# Side-chain replacements in an antibody Fv modelled against an extradiol dioxygenase

Target, an extradiol ring-cleavage dioxygenase from Actinomycetota (possibly one domain): MSLDRFNPDLAVHRLVQELKRDRILREEFERDPAAVAERSGLSAAEVAAIRGRDFKALFELGMHPFLLGQLSRLIFGTTEGTATSAAAEALVASLRGEDAPAS

Starting Fv: VH: QVQLVQSGAEVKKPGSSVKVSCKASGYTLTRYDMHWVRQAPGQGLEWIGYIFPRLGDIEYNQKFKDKATITADESTNTAYMELSSLRSEDTAVYYCARGEDPDDYWGQGTLVTVSS VL: DIQMTQSPSTLSASVGDRVTITCSASSSVFFLHWYQQKPGKAPKLLIYTASNLASGVPARFSGSGSGTEFTLTISSLQPDDFATYYCHQALFPPLTFGQGTKVEVK

A model of the two together, with the target as the first chain:
């Protein structure tokens, strides 16, 4: 991973840690990720990227790839038995500049 | 010049624990992710987990969640991995690593042998 | 977890041969890396993000693929290339390795 792009102060990094520690917040995030991101003090660019599942935008804003992977899993949640596959496909498609595969 | 130097080989009895150190030089350890990877004799590579102190992030492979504890000490620029309740199947070479494109940095490995 | 499967597990080859190793992932991956490991040594990065050469890696090494299928190619095998090769996905924890491909003297 290139560290030139990495921004350790990007607020989404903090949100990921909060979501990992707090089951209730995590459940709210699964229902409405953008609303949770907004009230958690993320920037407008971060909130827009989360709303649009624009993982490439988050990566270019300086999000670390390992936390980006975790975030994708948090956005897709546990509503599907195969949430990891859906999260992985959407994340990879976004990083390549493509739309996520249709479900 | 980035370098990772690990503590020496250990011979341990079943049921004991071991703490492997990984001293970083040429960079500030807390600003990068530090991974632990094991390799049992004649076997492939297995990711144990990582610590990223600047981000407050630690992740474990579920297989090792109750076996390994990963920590870092900023004041000595050293990462640690402790293995508890050692069994013979824990015999392996344990590596610390920091990946960075286009380079990566690995410690020299620490052989932990668990025998009765 | 994302499973990484390499083929073949062992490959016998001669100096000058073209060697191809494949890596299949159980779901899409992006940060797909290739490592070389010689006995008694730590792994060494060869290829990062499917197709980019790591520092100091000879041009005879190349990587290709996307999604779930990836290939490492050595265009003309040299004596220094007899080693074990691992693919690795570095995006979704747990960060997983392929089982390895040993390239040995025919």
């Amino acid at each position: 991973m290139s560290l030139d792009r990495f921004n350790p102060d990007l607020a989404v990094h903090r949100l990921v840690q909060e979501l990992k520690r707090d089951r209730i917040l995590r459940e709210e995030f699964e229902r409405d990720p953008a609303a949770v991101a907004e009230r958690s003090g993320l920037s407008a660019a971060e909130v827009a990227a989360i709303r649009g599942r624009d993982f490439k935008a988050l990566f270019e804003l300086g999000m670390h790839p390992f936390l980006l992977g975790q975030l994708s899993r948090l956005i897709f949640g546990t509503t599907e038995g195969t949430a990891t596959s859906a999260a992985a496909e959407a994340l990879v498609a976004s990083l390549r500049g493509e739309d996520a595969p249709a479900s | 010049q980035v370098q990772l130097v690990q503590s020496g080989a250990e011979v341990k009895k079943p049921g004991s624990s071991v703490k492997v150190s990984c001293k970083a030089s040429g960079y500030t350890l807390t600003r990068y992710d530090m991974h632990w990877v094991r390799q049992a004799p004649g076997q492939g590579l297995e990711w144990i987990g990582y610590i990223f102190p600047r981000l407050g992030d630690i992740e474990y492979n579920q297989k090792f969640k109750d076996k390994a504890t990963i920590t870092a000490d900023e004041s000595t620029n050293t990462a640690y991995m402790e293995l508890s309740s050692l069994r013979s199947e824990d015999t392996a070479v344990y590596y610390c690593a920091r990946g960075e494109d286009p380079d990566d940095y690995w410690g020299q490995g620490t052989l932990v042998t668990v025998s009765s | 977890d994302i499973q990484m499967t390499q083929s073949p597990s062992t490959l016998s080859a001669s100096v000058g041969d073209r060697v191809t190793i494949t890596c299949s992932a159980s779901s899409s991956v992006f940060f797909l890396h290739w490592y070389q490991q010689k006995p008694g040594k730590a792994p060494k990065l060869l290829i990062y993000t499917a197709s980019n050469l790591a520092s100091g890696v000879p041009a005879r090494f190349s990587g290709s693929g996307s999604g779930t299928e990836f290939t490492l190619t050595i265009s003309s095998l040299q004596p220094d290339d007899f080693a074990t090769y691992y693919c690795h996905q570095a995006l979704f924890p747990p960060l997983t390795f392929g089982q390895g491909t040993k390239v040995e003297v025919k």

The site comprised the target's N-terminal loop (M1 to D9), the helical residues H13, Q17 and K20, a central patch from F59 to R73, and a helix spanning T84 to R96. VH faced the N-terminal side, VL faced the last helix, and both reached the central patch.

All structures and outcomes were computed, and none was measured. Each design was compared with the template, the best design up to that point, beginning with the starting Fv. Binder residues carry the prefix VH or VL and are numbered sequentially along each chain; unprefixed residues belong to the target.

## Design 1: VH Y to T at position 50 and L to F at 55; VL F to L at 30

Predicted binding was greatly reduced. In the template, VH Y50 lay against F66 and hydrogen-bonded to Q70, VH L55 nestled among F6, P8, H13, H64 and L67, and VL F30 covered V92, L95 and R96. The variant could not be placed reliably, leaving the cause unresolved.

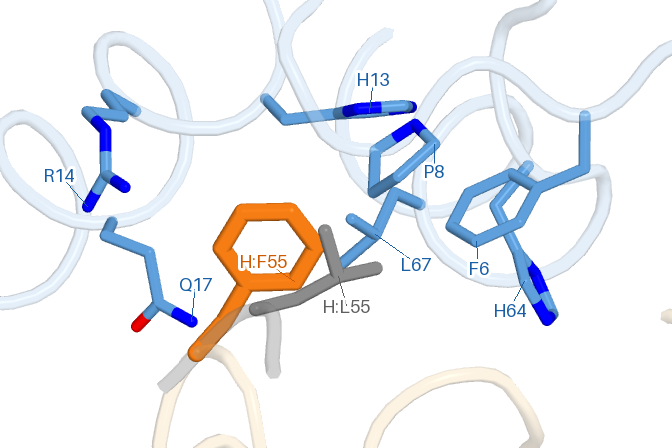
VH L to F at position 55 near F6, P8, H13, H64 and L67, with the old side chain gray, the new one orange and target residues blue. In every panel, a dashed line is a polar contact in that particular model; some don't hold up in repeat predictions, and the text doesn't count them.

## Design 2: VH I to F at position 58; VL L to S at 91 and F to R at 92

This was a much poorer predicted binder. VL S91 gave up the leucine's contacts with P65 and L91. VL R92 put a positive charge beside R73, where phenylalanine had packed, so repulsion probably compounded the lost hydrophobic contact. VH position 58 offered little with either residue.

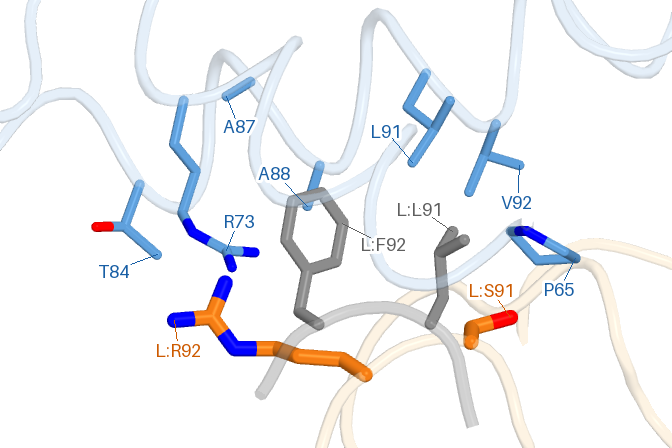
VL L to S at position 91 and F to R at 92, with P65, R73, A88 and L91.

## Design 3: VH G to H at position 56 and D to A at 57; VL F to W at 30

By the model, binding became far less likely. VH D57 had formed a salt bridge with K20 and hydrogen bonds to Q17 and Q70, which alanine cannot supply. That loss was the likeliest cause, since VL W30 kept the phenylalanine's partners and VH position 56 still only grazed Q17.

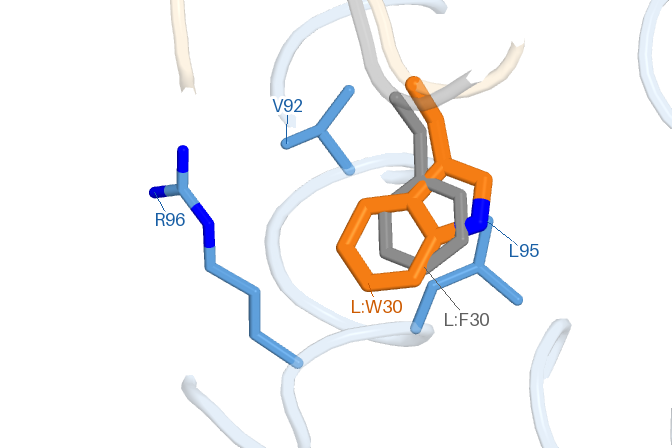
VL F to W at position 30, with V92, L95 and R96.

## Design 4: VH F to T at position 52; VL A to I at 90 and P to Y at 93

Predicted binding fell sharply, and the pose shifted. VH T52 lost the aromatic packing against F6 and H64, VL Y93 lost the backbone hydrogen bond to R73, and VL I90 remained peripheral. The salt bridge from VH R54 to D9 also broke, suggesting disruption beyond the replaced residues.

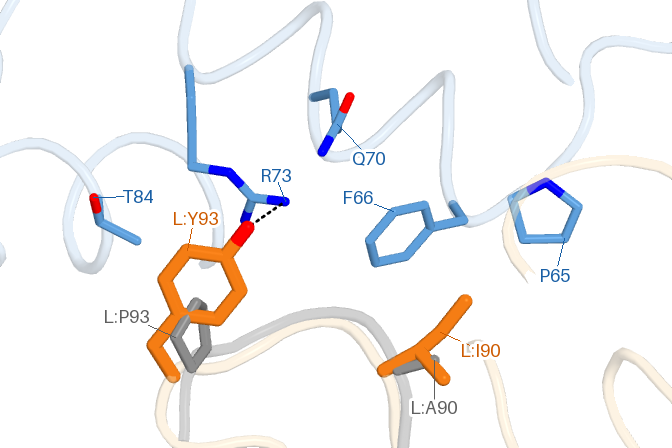
VL A to I at position 90 and P to Y at 93 near P65, F66, Q70 and R73, with the old binder laid onto the new pose.

## Design 5: VH L to H at position 55; VL S to L at 28 and F to L at 30

The result was a far poorer predicted binder. VH H55 hydrogen-bonded to the P8 backbone but, of the leucine's packing partners, kept only H13, suggesting that this largely hydrophobic pocket preferred a nonpolar occupant. VL L28 forfeited the serine's hydrogen bonds to E89, and VL L30 reached L91 but no longer R96.

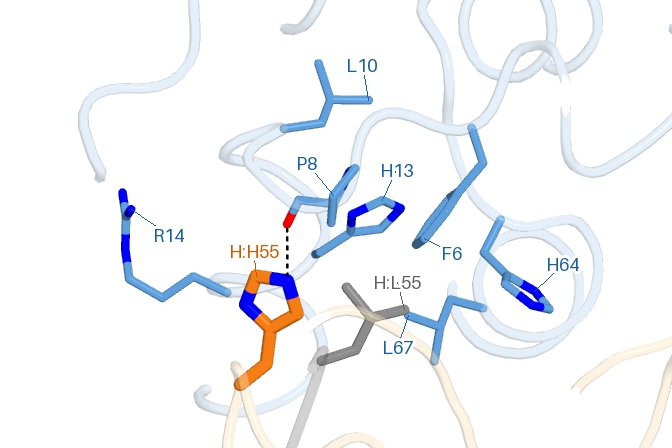
VH L to H at position 55, with F6, P8, H13, H64 and L67.

## Design 6: VH R to Y at position 54, I to L at 58 and D to Y at 101

Predicted binding was essentially unchanged, and the template was kept. VH Y54 traded the D9 salt bridge for packing on F6, and VH Y101 lay against M1 and S2 without the aspartate's hydrogen bond to M1. New backbone hydrogen bonds, from VH L58 to K20 and VH G99 to M1, may have helped offset these losses.

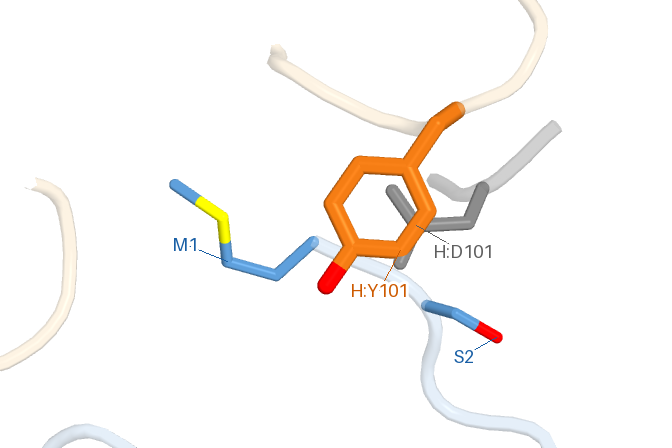
VH D to Y at position 101, with M1 and S2.

## Design 7: VH G to P at position 56 and D to L at 57; VL L to I at 91

The model rated this design less likely to bind. VH L57 packed against H64 and L67 but lacked the aspartate's polar links, while VL I91 lost P65. New hydrogen bonds, from the VH P56 backbone to Q17 and from VH E59 to Q70, apparently did not make up the difference.

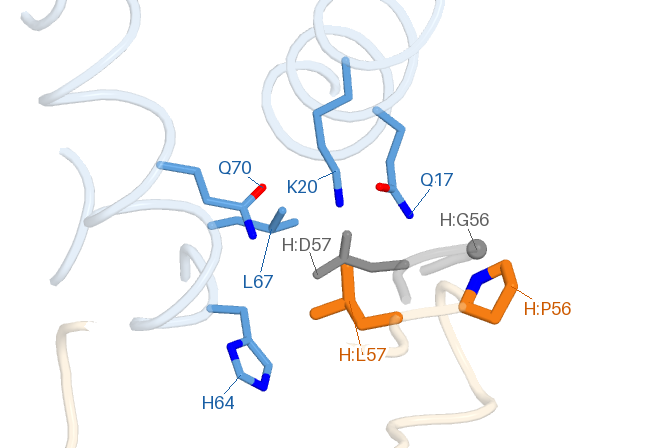
VH G to P at position 56 and D to L at 57, with Q17, K20, H64, L67 and Q70.

## Design 8: VH D to N at position 33 and F to Q at 52; VL F to V at 31

Predicted binding was strongly reduced. VH D33 had touched F66, VH F52 had rested on F6 and H64, and VL F31 on F59 and P65. Removing both rings plausibly cost hydrophobic packing, but no dependable pose emerged to show it.

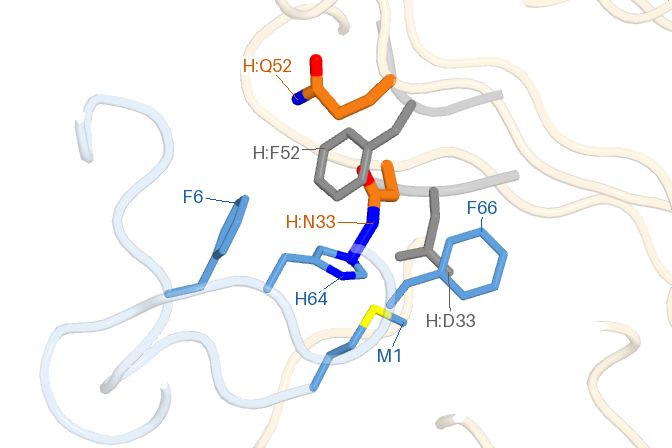
VH D to N at position 33 and F to Q at 52, with F6, H64 and F66.

## Design 9: VH H to F at position 35 and E to V at 100; VL P to Y at 93

This was a poorer predicted binder. VH F35 lost the histidine's contact with F66, VH V100 made no lasting contact, and VH Y50 lost its hydrogen bond to Q70. Here VL Y93 kept the backbone bond to R73 and reached F66, so tyrosine did not necessarily break that bond.

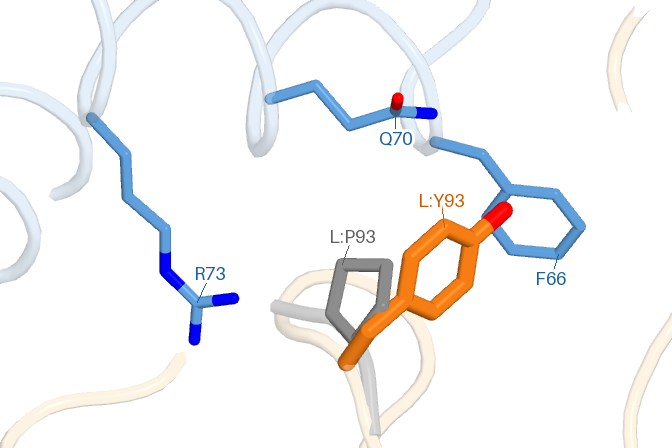
VL P to Y at position 93, with F66, Q70 and R73.

## Design 10: VH Y to E at position 32 and D to Y at 101; VL F to L at 30

Binding was much less likely, by the model. VH E32 lost the tyrosine's packing on L3, and VL L30 retained only L95. VH Y101, which touched M1, had been tolerated in design 6, making the other replacements the stronger suspects.

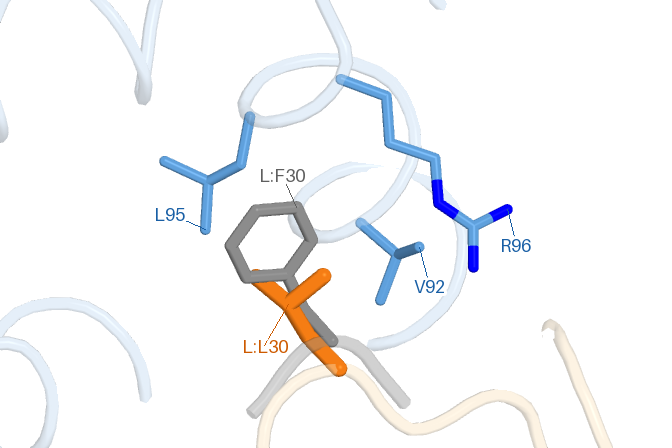
VL F to L at position 30, with V92, L95 and R96.

## Design 11: VH D to N at position 57 and E to K at 59; VL L to V at 91

Predicted binding dropped steeply. Both VH acids had formed salt bridges with K20; neutralising one and reversing the other would be expected to turn attraction into repulsion. VL V91 also shortened a side chain that had reached P65 and L91. Without a trustworthy pose, these explanations remained inferences.

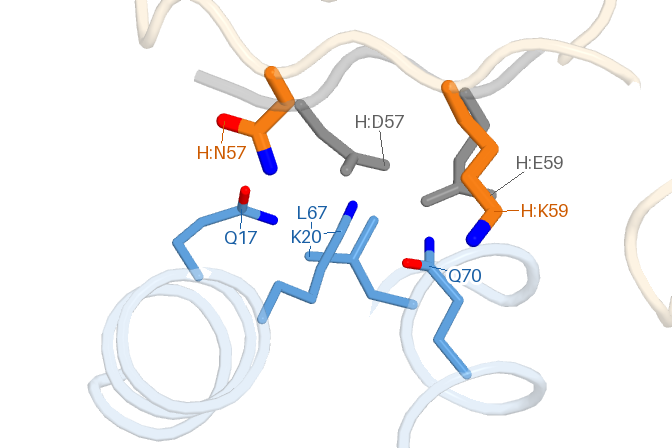
VH D to N at position 57 and E to K at 59 near Q17, K20 and Q70, with the variant laid onto the template's pose.

## Design 12: VH E to D at position 100; VL F to H at 31 and P to K at 93

The design was a much poorer predicted binder, and its placement was uncertain. VL H31 may have been too polar for F59 and P65, and VL K93 may have been repelled by R73. VH E100 had only brushed M1 and L3.

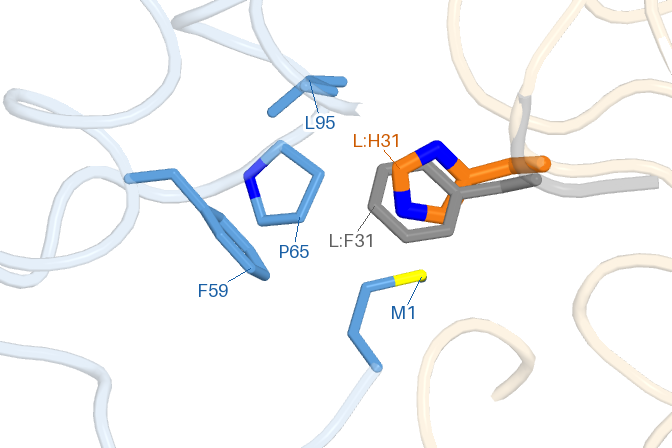
VL F to H at position 31 near F59, P65 and L95, with the variant laid onto the template's pose.

## Design 13: VH P to D at position 102; VL F to L at 92 and L to F at 95

Predicted binding was improved, and this design became the template. VL L92 kept R73 and A88 and added G69, VL F95 placed a ring against F66, and VH position 102 stayed clear of the target. Nearby, VL L91 exchanged P65 for A88 and V92, and VL F31 exchanged F59 for L95. This repacking may have suited the last helix better, although no replacement was isolated.

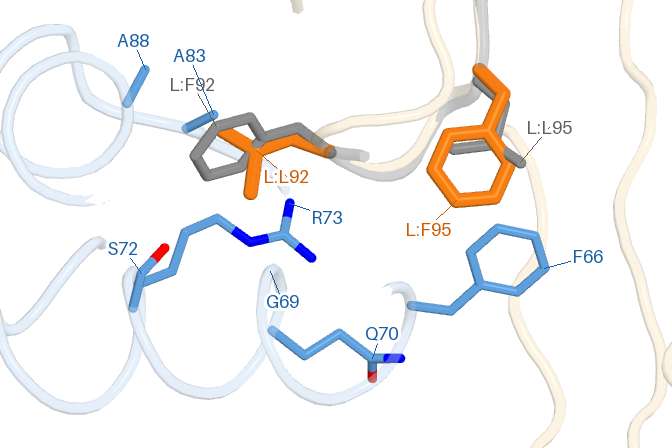
VL F to L at position 92 and L to F at 95, with F66, G69, R73 and A88.

## Design 14: VH D to S at position 33; VL F to W at 31 and P to T at 93

This better predicted binder became the new template. The larger ring of VL W31 kept P65 and L95 while also reaching M1 and F59. VL T93 retained the backbone hydrogen bond to R73 and added one through its hydroxyl. VH S33 still touched F66, without burdening that nonpolar ring with an adjacent charge. Any of these could have contributed.

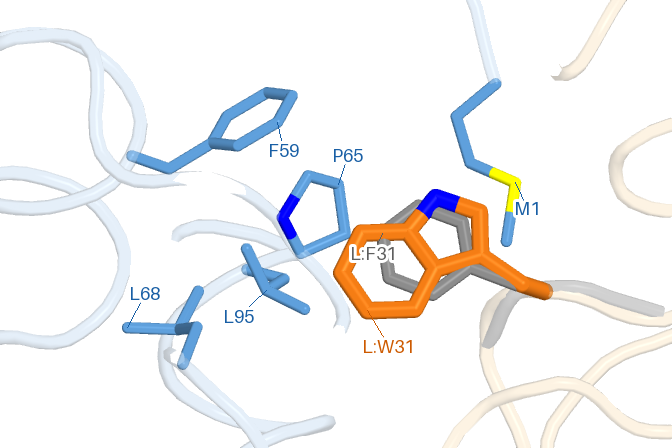
VL F to W at position 31, with M1, F59, P65 and L95.

## Design 15: VH D to N at position 102; VL H to S at 33 and F to H at 95

Predicted binding stayed about the same, so the template was retained. VL H95 packed on F66 as phenylalanine had, VH N102 only skimmed M1, and VL position 33 engaged the target with neither residue, consistent with the neutral result.

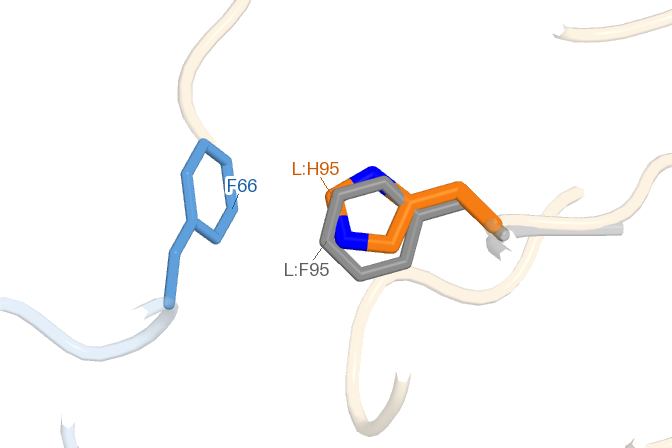
VL F to H at position 95, with F66.

## The final design and the target's preferences

Design 14 was the best overall, a better predicted binder than the starting Fv, with a confidently modelled interface. It carried VH S33 and D102 and VL W31, L92, T93 and F95.

Final Fv: VH: QVQLVQSGAEVKKPGSSVKVSCKASGYTLTRYSMHWVRQAPGQGLEWIGYIFPRLGDIEYNQKFKDKATITADESTNTAYMELSSLRSEDTAVYYCARGEDDDDYWGQGTLVTVSS VL: DIQMTQSPSTLSASVGDRVTITCSASSSVFWLHWYQQKPGKAPKLLIYTASNLASGVPARFSGSGSGTEFTLTISSLQPDDFATYYCHQALLTPFTFGQGTKVEVK

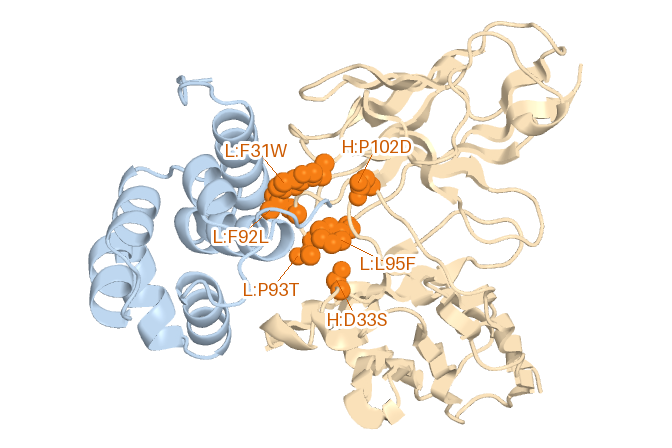
The final complex, with the target pale blue, the binder pale orange and side chains that differ from the start as orange spheres.

Because replacements came in groups, preferences at single positions remained inferences. On VH, the predictions favored aromatics at 32, 50 and 52, leucine in the pocket at 55, and acids at 57 and 59 facing K20. F66 was surrounded by VH S33, H35 and Y50 and a ring at VL 95. On VL, they favored serine at 28 for E89, phenylalanine at 30, tryptophan at 31, leucines at 91 and 92, and threonine at 93 for R73. VH 54, 58, 101 and 102 appeared more tolerant.

The predictions argued against positive charge near K20 or R73, loss of the acid at VH 57, and smaller or more polar side chains at VH 52 and VL 30, 31 and 91.